Fitting a nanobody to a thioredoxin family protein

A protein surface that mixes leucines with glutamines, glutamates and exposed backbone poses a chemical problem. A binder must cover the greasy patches while giving a partner to each polar group it takes away from water. The target here, a thioredoxin family protein from Pseudomonadota, presented such a surface, formed from helices, loops and strands.

Target sequence: MMSVQAINQQQFTELQTLKQGVQLYRFWAPWCPPCRAMGPIYEQVAEMLGTKALFGEVNVDEEPTLSAAHAIRSIPTLVIYKDGSEVKRFSGLMNAKDLQALTEQYL

Starting binder, a nanobody of 113 residues: DVQLVESGGGLVQPGGSLRLSCAASESISLGNLMAWYRQGPGEQRELVAVIWTPEITQYADSVKGRFTISRDNAKNMVYLLMSNLRPEDTAVYYCNRLSTSPWGQGTQVTVSS

Folding the sequences together gives this model.
């Protein structure tokens, strides 16, 4: 089954009430070529680490409020939460090795 | 459309246990992420537990240590084992794919004080 979960505003809010675990959120859009290039990379890392963290994605066209709340000014942007708090963000394209290593720092 | 049917609720005494079940229609997979919610009288629906794969579970503070969410993907089932029940756990319990319409009818849990 799919390892990456599409997340809307309500779903994000609900996940944050639990205040535990590691969640990654990739902010992206279909019109964004580097976002599309990152898709398979994100899926690959999600398959490797999905038993240890939630791999979510947020379509900024569908979720403008959630994107604005995170001050997303460029895409793709990855935001990492641990135990209810944002602990890292990265904008731009990242290869699978670097994404895996970054994620593992917070597991 | 995914149809989710909750069952297993009932009337129990404080300290008791119940196991709730959530069945998806036979034609539809439950997906990666499933959750249990509850709604007490006059209250808003609140998230109780989330499961993403068998190894990732998360719980609301109010139920942590007492409730266990689990799933059986081969049967398209999600479960909530509730132990050491308290009167404040009284609610209609719903399963869902993280607040996605439509909602099922839910299953009533009543813990008598």
């Amino acid at each position: 089954m799919m390892s990456v979960q599409a997340i809307n505003q309500q779903q994000f809010t609900e996940l944050q009430t639990l205040k535990q675990g590691v969640q990654l959120y990739r902010f992206w859009a279909p019109w964004c070529p580097p976002c599309r290039a990152m898709g398979p990379i994100y899926e690959q890392v999600a398959e490797m680490l999905g038993t240890k963290a939630l791999f979510g994605e947020v379509n900024v066209d569908e979720e403008p409020t959630l994107s604005a709340a995170h001050a997303i000014r460029s895409i793709p942007t990855l935001v990492i939460y641990k135990d209810g708090s944002e602990v890292k963000r990265f904008s731009g394209l990242m290869n699978a090795k670097d994404l895996q290593a970054l994620t593992e720092q917070y597991l | 459309d995914v149809q989710l049917v909750e069952s297993g609720g009932g009337l129990v005494q404080p300290g008791g246990s119940l196991r709730l079940s959530c069945a998806a229609s036979e034609s539809i997979s439950l997906g990666n992420l499933m959750a249990w919610y509850r709604q007490g009288p006059g209250e808003q629906r609140e998230l109780v537990a989330v499961i993403w794969t068998p190894e990732i579970t998360q719980y609301a503070d109010s139920v942590k240590g007492r409730f266990t969410i689990s799933r059986d993907n081969a049967k398209n089932m999600v479960y909530l084992l509730m132990s050491n029940l308290r009167p404040e756990d009284t609610a209609v319990y719903y399963c869902n794919r993280l607040s996605t319409s439509p909602w099922g009818q839910g299953t009533q849990v009543t813990v008598s004080s």

Every structure and outcome below was predicted by computation, and none was tested experimentally. Residues are numbered sequentially along each chain, without an antibody numbering scheme, and mutations always belong to the binder. Each candidate was made from the working design, the best one up to that point, and compared with it.

The first candidate carried Q58H in CDR2, where the glutamine rested against target L18. Once Q58H was introduced, the binder was predicted to be neither tighter nor weaker. Histidine kept L18 and also reached target Q20, apparently an even trade between polar side chains. Q58 stayed.

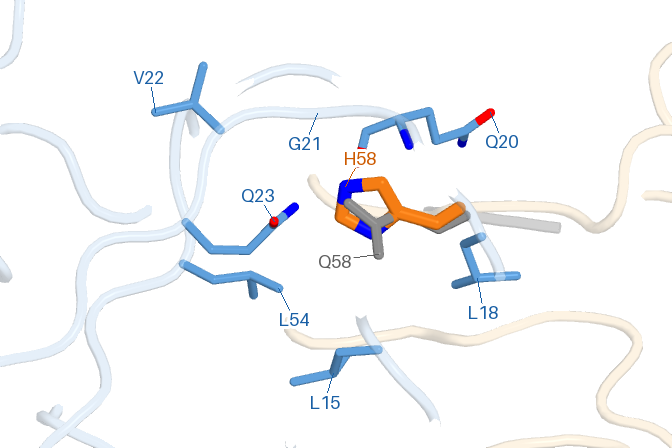
Q58H near target L18 and Q20, with the old side chain gray, the new one orange and target residues blue. The close-ups each come from a single predicted structure, whose polar contacts are dashed; the discussion ignores those that don't recur across predictions.

Next came L98P in CDR3. The leucine lay against target Q11 and L15, and its backbone made a hydrogen bond to Q11. The predictions classified this mutation as affinity-reducing, and it was dropped. No reliable binding arrangement emerged. Proline has a short, rigid side chain and no backbone NH, so it may have disturbed both kinds of contact.

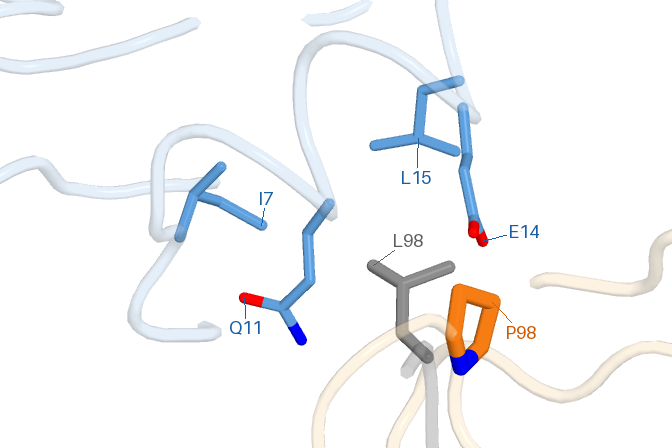
L98P with target I7, Q11, E14 and L15.

L33E/L98V paired another replacement of that leucine with a change in CDR1, where L33 only grazed target Q5 and L54. This variant was predicted to be a far worse binder than the working design, and was discarded. Its position on the target was uncertain. A charge near a target leucine or the shorter reach of valine could have been responsible.

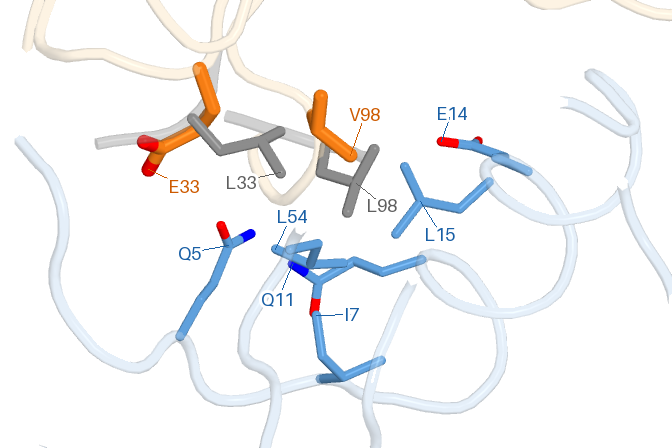
L33E/L98V with target Q5, Q11, L15 and L54.

L98Y/S99W changed two neighbors in CDR3. Besides the contacts of L98, this involved S99, which touched target Q10 and formed a hydrogen bond with target E14. With both mutations in place, predicted binding became far weaker, and neither was kept. The complex could not be modelled with confidence. Two large rings may have crowded the target helix, and the serine hydroxyl was gone as well.

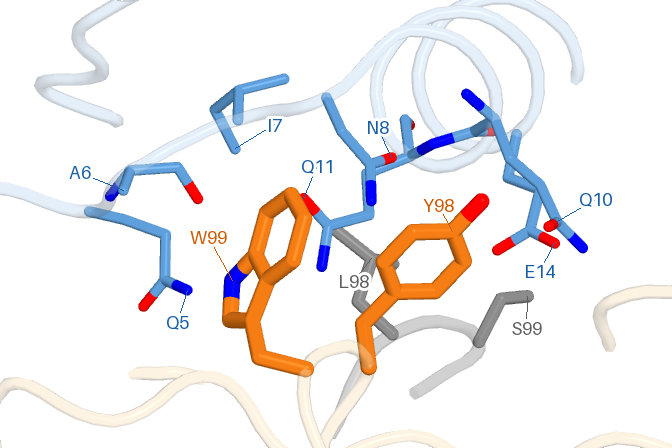
L98Y/S99W laid onto the earlier design's pose, beside target Q10, Q11 and E14.

I56H altered a CDR2 residue that just brushed target K52. The computed result placed it in the affinity-enhancing class. The histidine made only a glancing contact with target T51, so the contacts did not explain the gain, although a polar ring might suit this loop better than a hydrocarbon. The candidate became the working design.

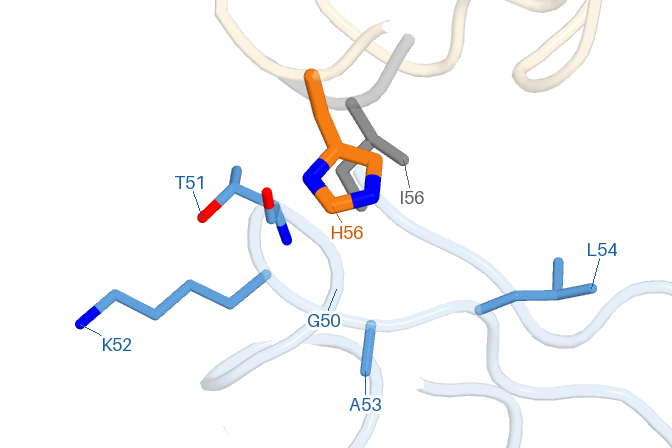
I56H beside the target loop containing T51, K52 and A53.

In L33F/S99N, the old leucine had slight contact with target Q5, while the serine again held target Q10 and E14. The variant was expected to bind far worse than the working design and was set aside. No dependable pose was found. The added bulk at 33 or a poorer hydrogen-bond geometry at 99 might have mattered, but their effects could not be separated.

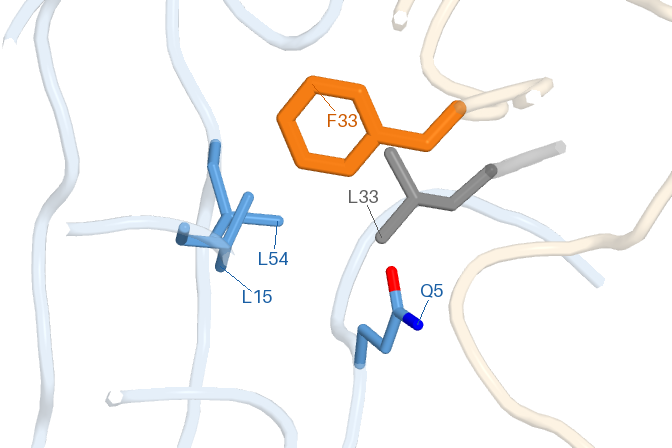
L33F with target Q5, L15 and L54.

Y59H replaced a CDR2 tyrosine whose backbone was hydrogen-bonded to target Q20. After this substitution, modelled binding was about as strong as before. The bond survived, and binder N32 gained one to the backbone of target M2. A contact made through the main chain probably depended little on which ring was attached. Y59 was retained.

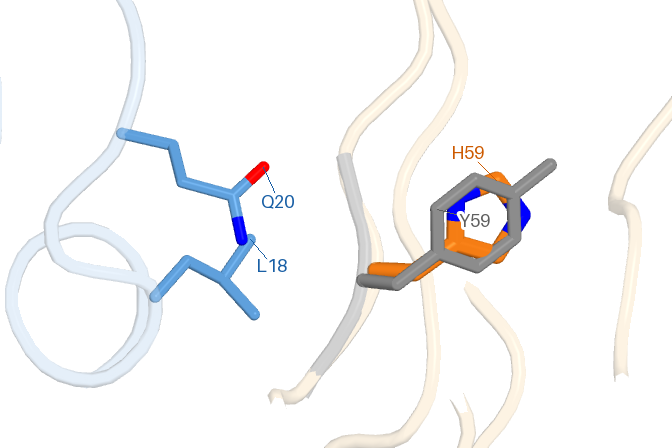
Y59H near target L18 and Q20.

P54K changed a CDR2 proline that had no consistent contact with the target. The mutation was predicted to be affinity-enhancing. Lysine formed a salt bridge with target E47, and binder Q58 gained a hydrogen bond to target Q23. A positive charge near the glutamate plausibly helped, as might freeing the loop from proline's constraint. K54 joined H56 in the working design.

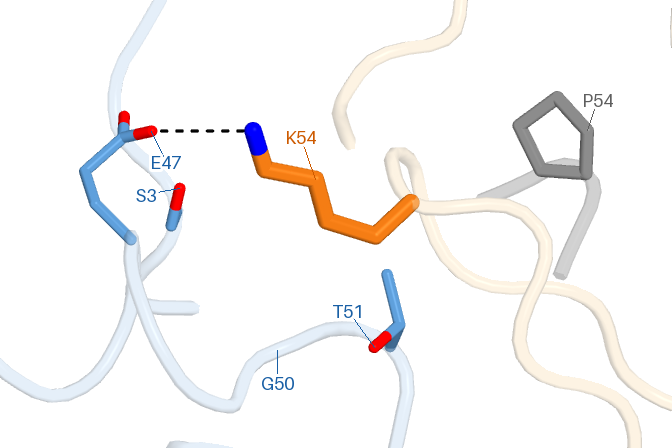
P54K, with the old binder laid onto the new pose, near target E47, G50 and T51.

L98D put a carboxylate in place of the leucine that covered target Q11 and L15. This candidate was predicted to bind the target far worse than the working design, and went no further. Its placement was unreliable. Aspartate is costly to bury against a leucine, and nearby target E14 may also have repelled it.

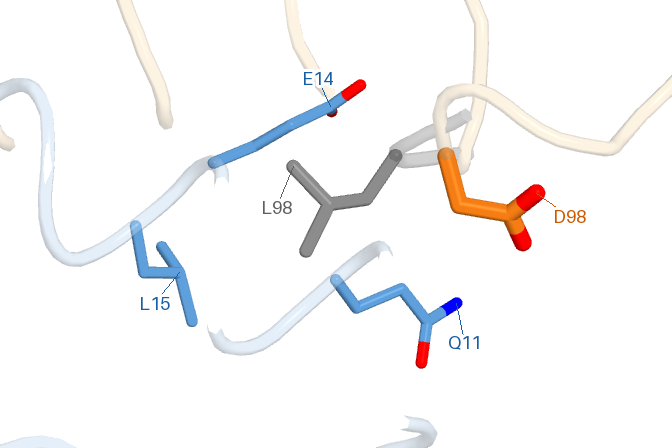
L98D laid onto the earlier design's pose, with target Q11, E14 and L15.

K54R exchanged the lysine paired with target E47 for another positive residue. With arginine there, the binder was expected to be neither tighter nor weaker, so lysine stayed. Yet arginine made no persistent target contact. This suggested that the earlier gain owed something to general charge attraction or to removing proline, beyond any one salt bridge.

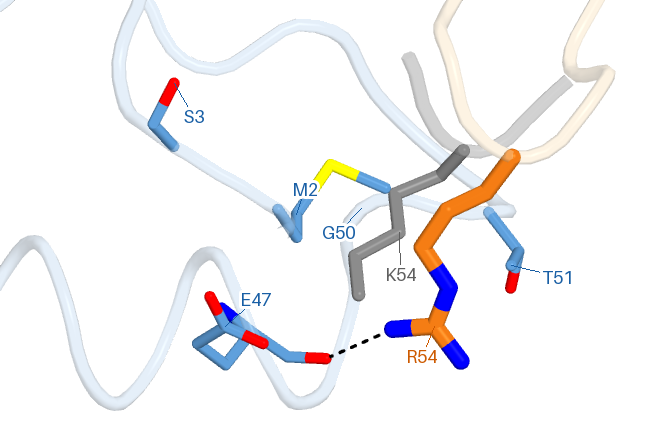
K54R near target E47, G50 and T51.

V50A shortened a CDR2 valine that sat against target L15 and L18. Its predicted effect was affinity-reducing, and V50 was kept. Alanine hardly reached L18. Binder L33 took up contact with L15 but left target Q5 and L54, while binder H56 lost target A53. Removing two methyl groups probably left the hydrophobic patch underfilled.

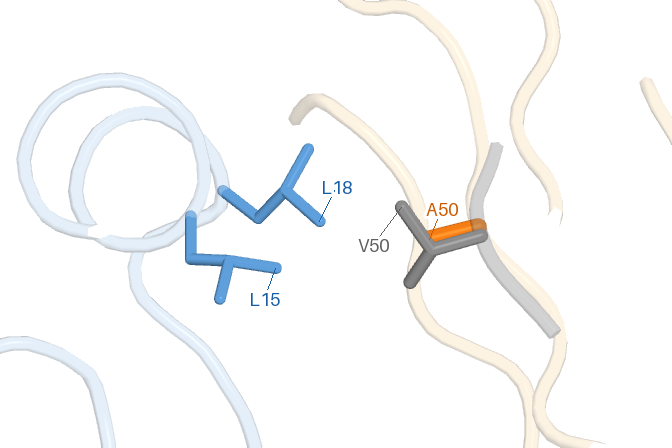
V50A facing target L15 and L18.

W52N/Q58L changed two CDR2 residues. The tryptophan lay on target L54, and the glutamine by now touched target Q20 and was hydrogen-bonded to target Q23. The variant was predicted to be a far better binder than the working design, and replaced it. N52 kept contact with L54 and added a hydrogen bond to the backbone of target G50, while L58 spanned target L18, Q20 and L54. Elsewhere, binder N32 bonded to the backbone of target S3 and binder K54 settled against target E47, though binder L33 left target L54. A smaller residue at 52 and a greasier one at 58 may have allowed a closer fit, but neither was tried alone.

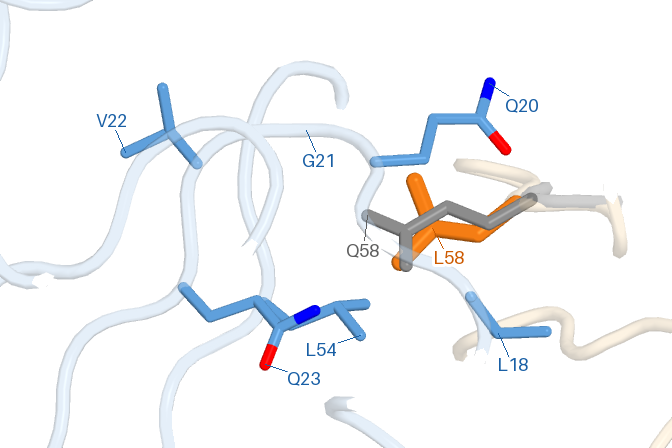
Q58L among target L18, Q20, Q23 and L54.

T53S/K54R followed in the same loop. T53 skimmed target M2 and S3, while K54 lay along target E47, G50 and T51 with its salt bridge to E47. These mutations left predicted binding about where it had been and were not adopted. S53 bonded to the backbone of M2, and R54 kept the salt bridge while adding a bond to the E47 backbone. Binder S99 stopped resting against target Q10. Extra hydrogen bonds may gain little when they merely replace bonds to water.

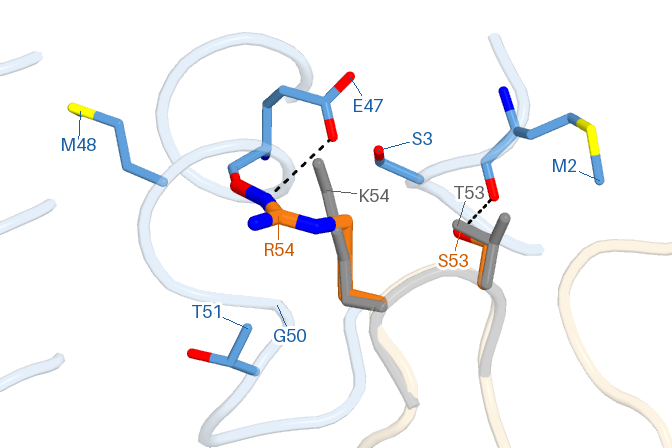
T53S/K54R with target M2, S3, E47, G50 and T51.

L58F enlarged the leucine lying across target L18, Q20 and L54. The calculation classed it as affinity-reducing, so leucine remained. The ring kept Q20 and L54 and reached target G21 and Q23, but left L18. Binder N32, L33 and T100 picked up contacts, whereas binder N52 and H56 lost target L54 and framework L47 lost target L15. The larger side chain seemed to shift the binder away from its fit on the target leucines.

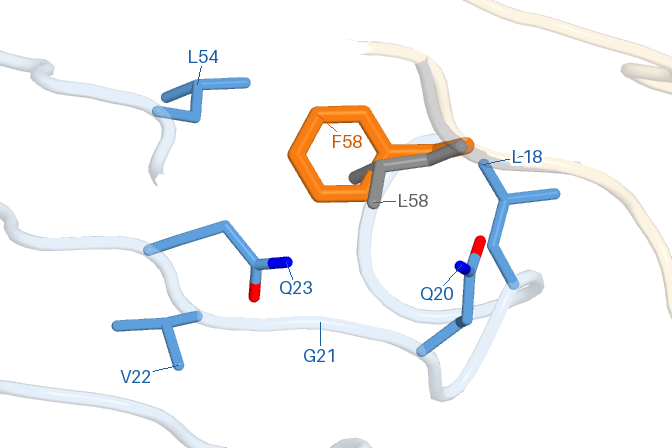
L58F with target L18, Q20, G21, Q23 and L54.

N32D/H56N changed two backbone-binding residues. N32, in CDR1, was hydrogen-bonded to the main chain of target S3. H56 now bonded to that of target T51 and K52 and also touched target A53 and L54. The variant was predicted to bind far worse than the working design and was rejected. D32 left S3 for target Q5, and N56 kept only T51 and A53. Binder S99 gained contacts with target Q11, but the bonds from binder L33 to target Q5 and binder N52 to target G50 disappeared. Aspartate lacks asparagine's donor group and asparagine is smaller than histidine, so either change could have loosened this network.

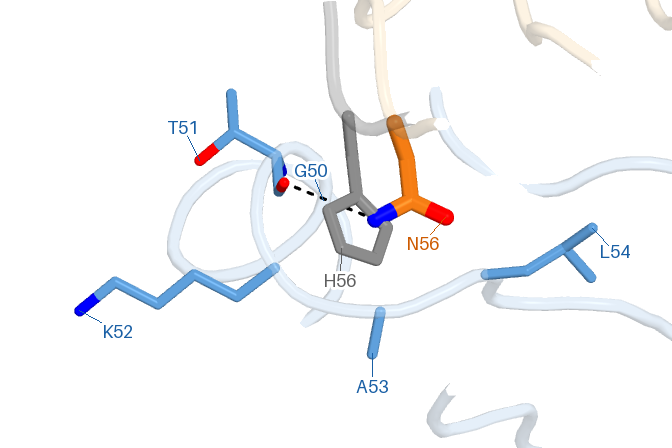
H56N beside target G50, T51, K52, A53 and L54.

L98H returned to the CDR3 leucine on target Q11 and L15. Once histidine was introduced, the binder was predicted to be weaker, and L98 stayed. Histidine preserved both contacts and the backbone bond, and added a side-chain hydrogen bond to Q11. Binder L33 regained target L54, while binder S99 no longer leaned on target Q10. The new bond probably did not repay placing a polar ring against L15.

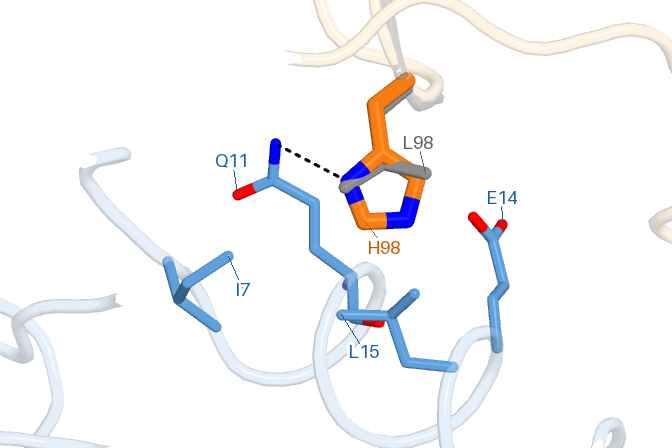
L98H with target I7, Q11, E14 and L15.

The best design overall therefore carried W52N/P54K/I56H/Q58L, all in CDR2. It was predicted to bind far better than the starting nanobody, and its interface was modelled with confidence.

Final sequence: DVQLVESGGGLVQPGGSLRLSCAASESISLGNLMAWYRQGPGEQRELVAVINTKEHTLYADSVKGRFTISRDNAKNMVYLLMSNLRPEDTAVYYCNRLSTSPWGQGTQVTVSS

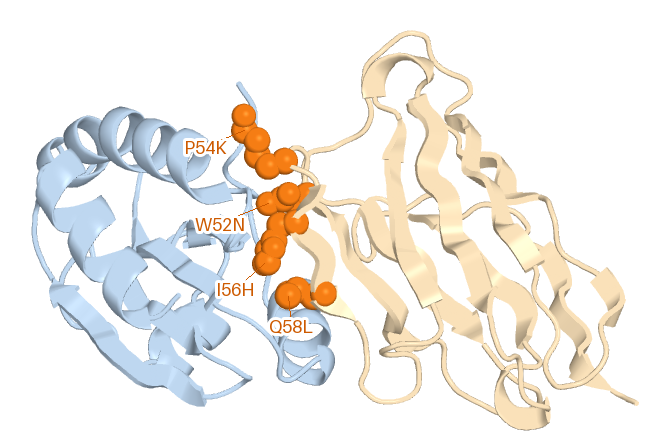
The final complex, with the target pale blue, the binder pale orange and side chains that differ from the start shown as orange spheres.

For this target, the predictions favored medium-sized aliphatic side chains over the leucines L15, L18 and L54. Binder V50, L58 and L98 supplied them, along with the unvaried framework L47. Shrinking V50, enlarging L58 to phenylalanine, or giving position 98 a proline, a negative charge or a polar ring all lowered predicted affinity.

Around that patch, the predictions favored hydrogen-bonding side chains facing the target's backbone: binder N32 at target S3, N52 at target G50, and H56 at target T51 and K52, although the evidence for 32 and 52 came only from paired mutations. Lysine or arginine served at binder position 54 near target E47, and the hydroxyls of binder Y37 and S99 met target E14. Position 59 bound through its backbone and tolerated histidine. Every candidate that changed binder L33 or S99 fared far worse, always alongside a second mutation, which argued for caution at both. Above all, the predictions discouraged giving up a good hydrophobic fit for an extra polar contact.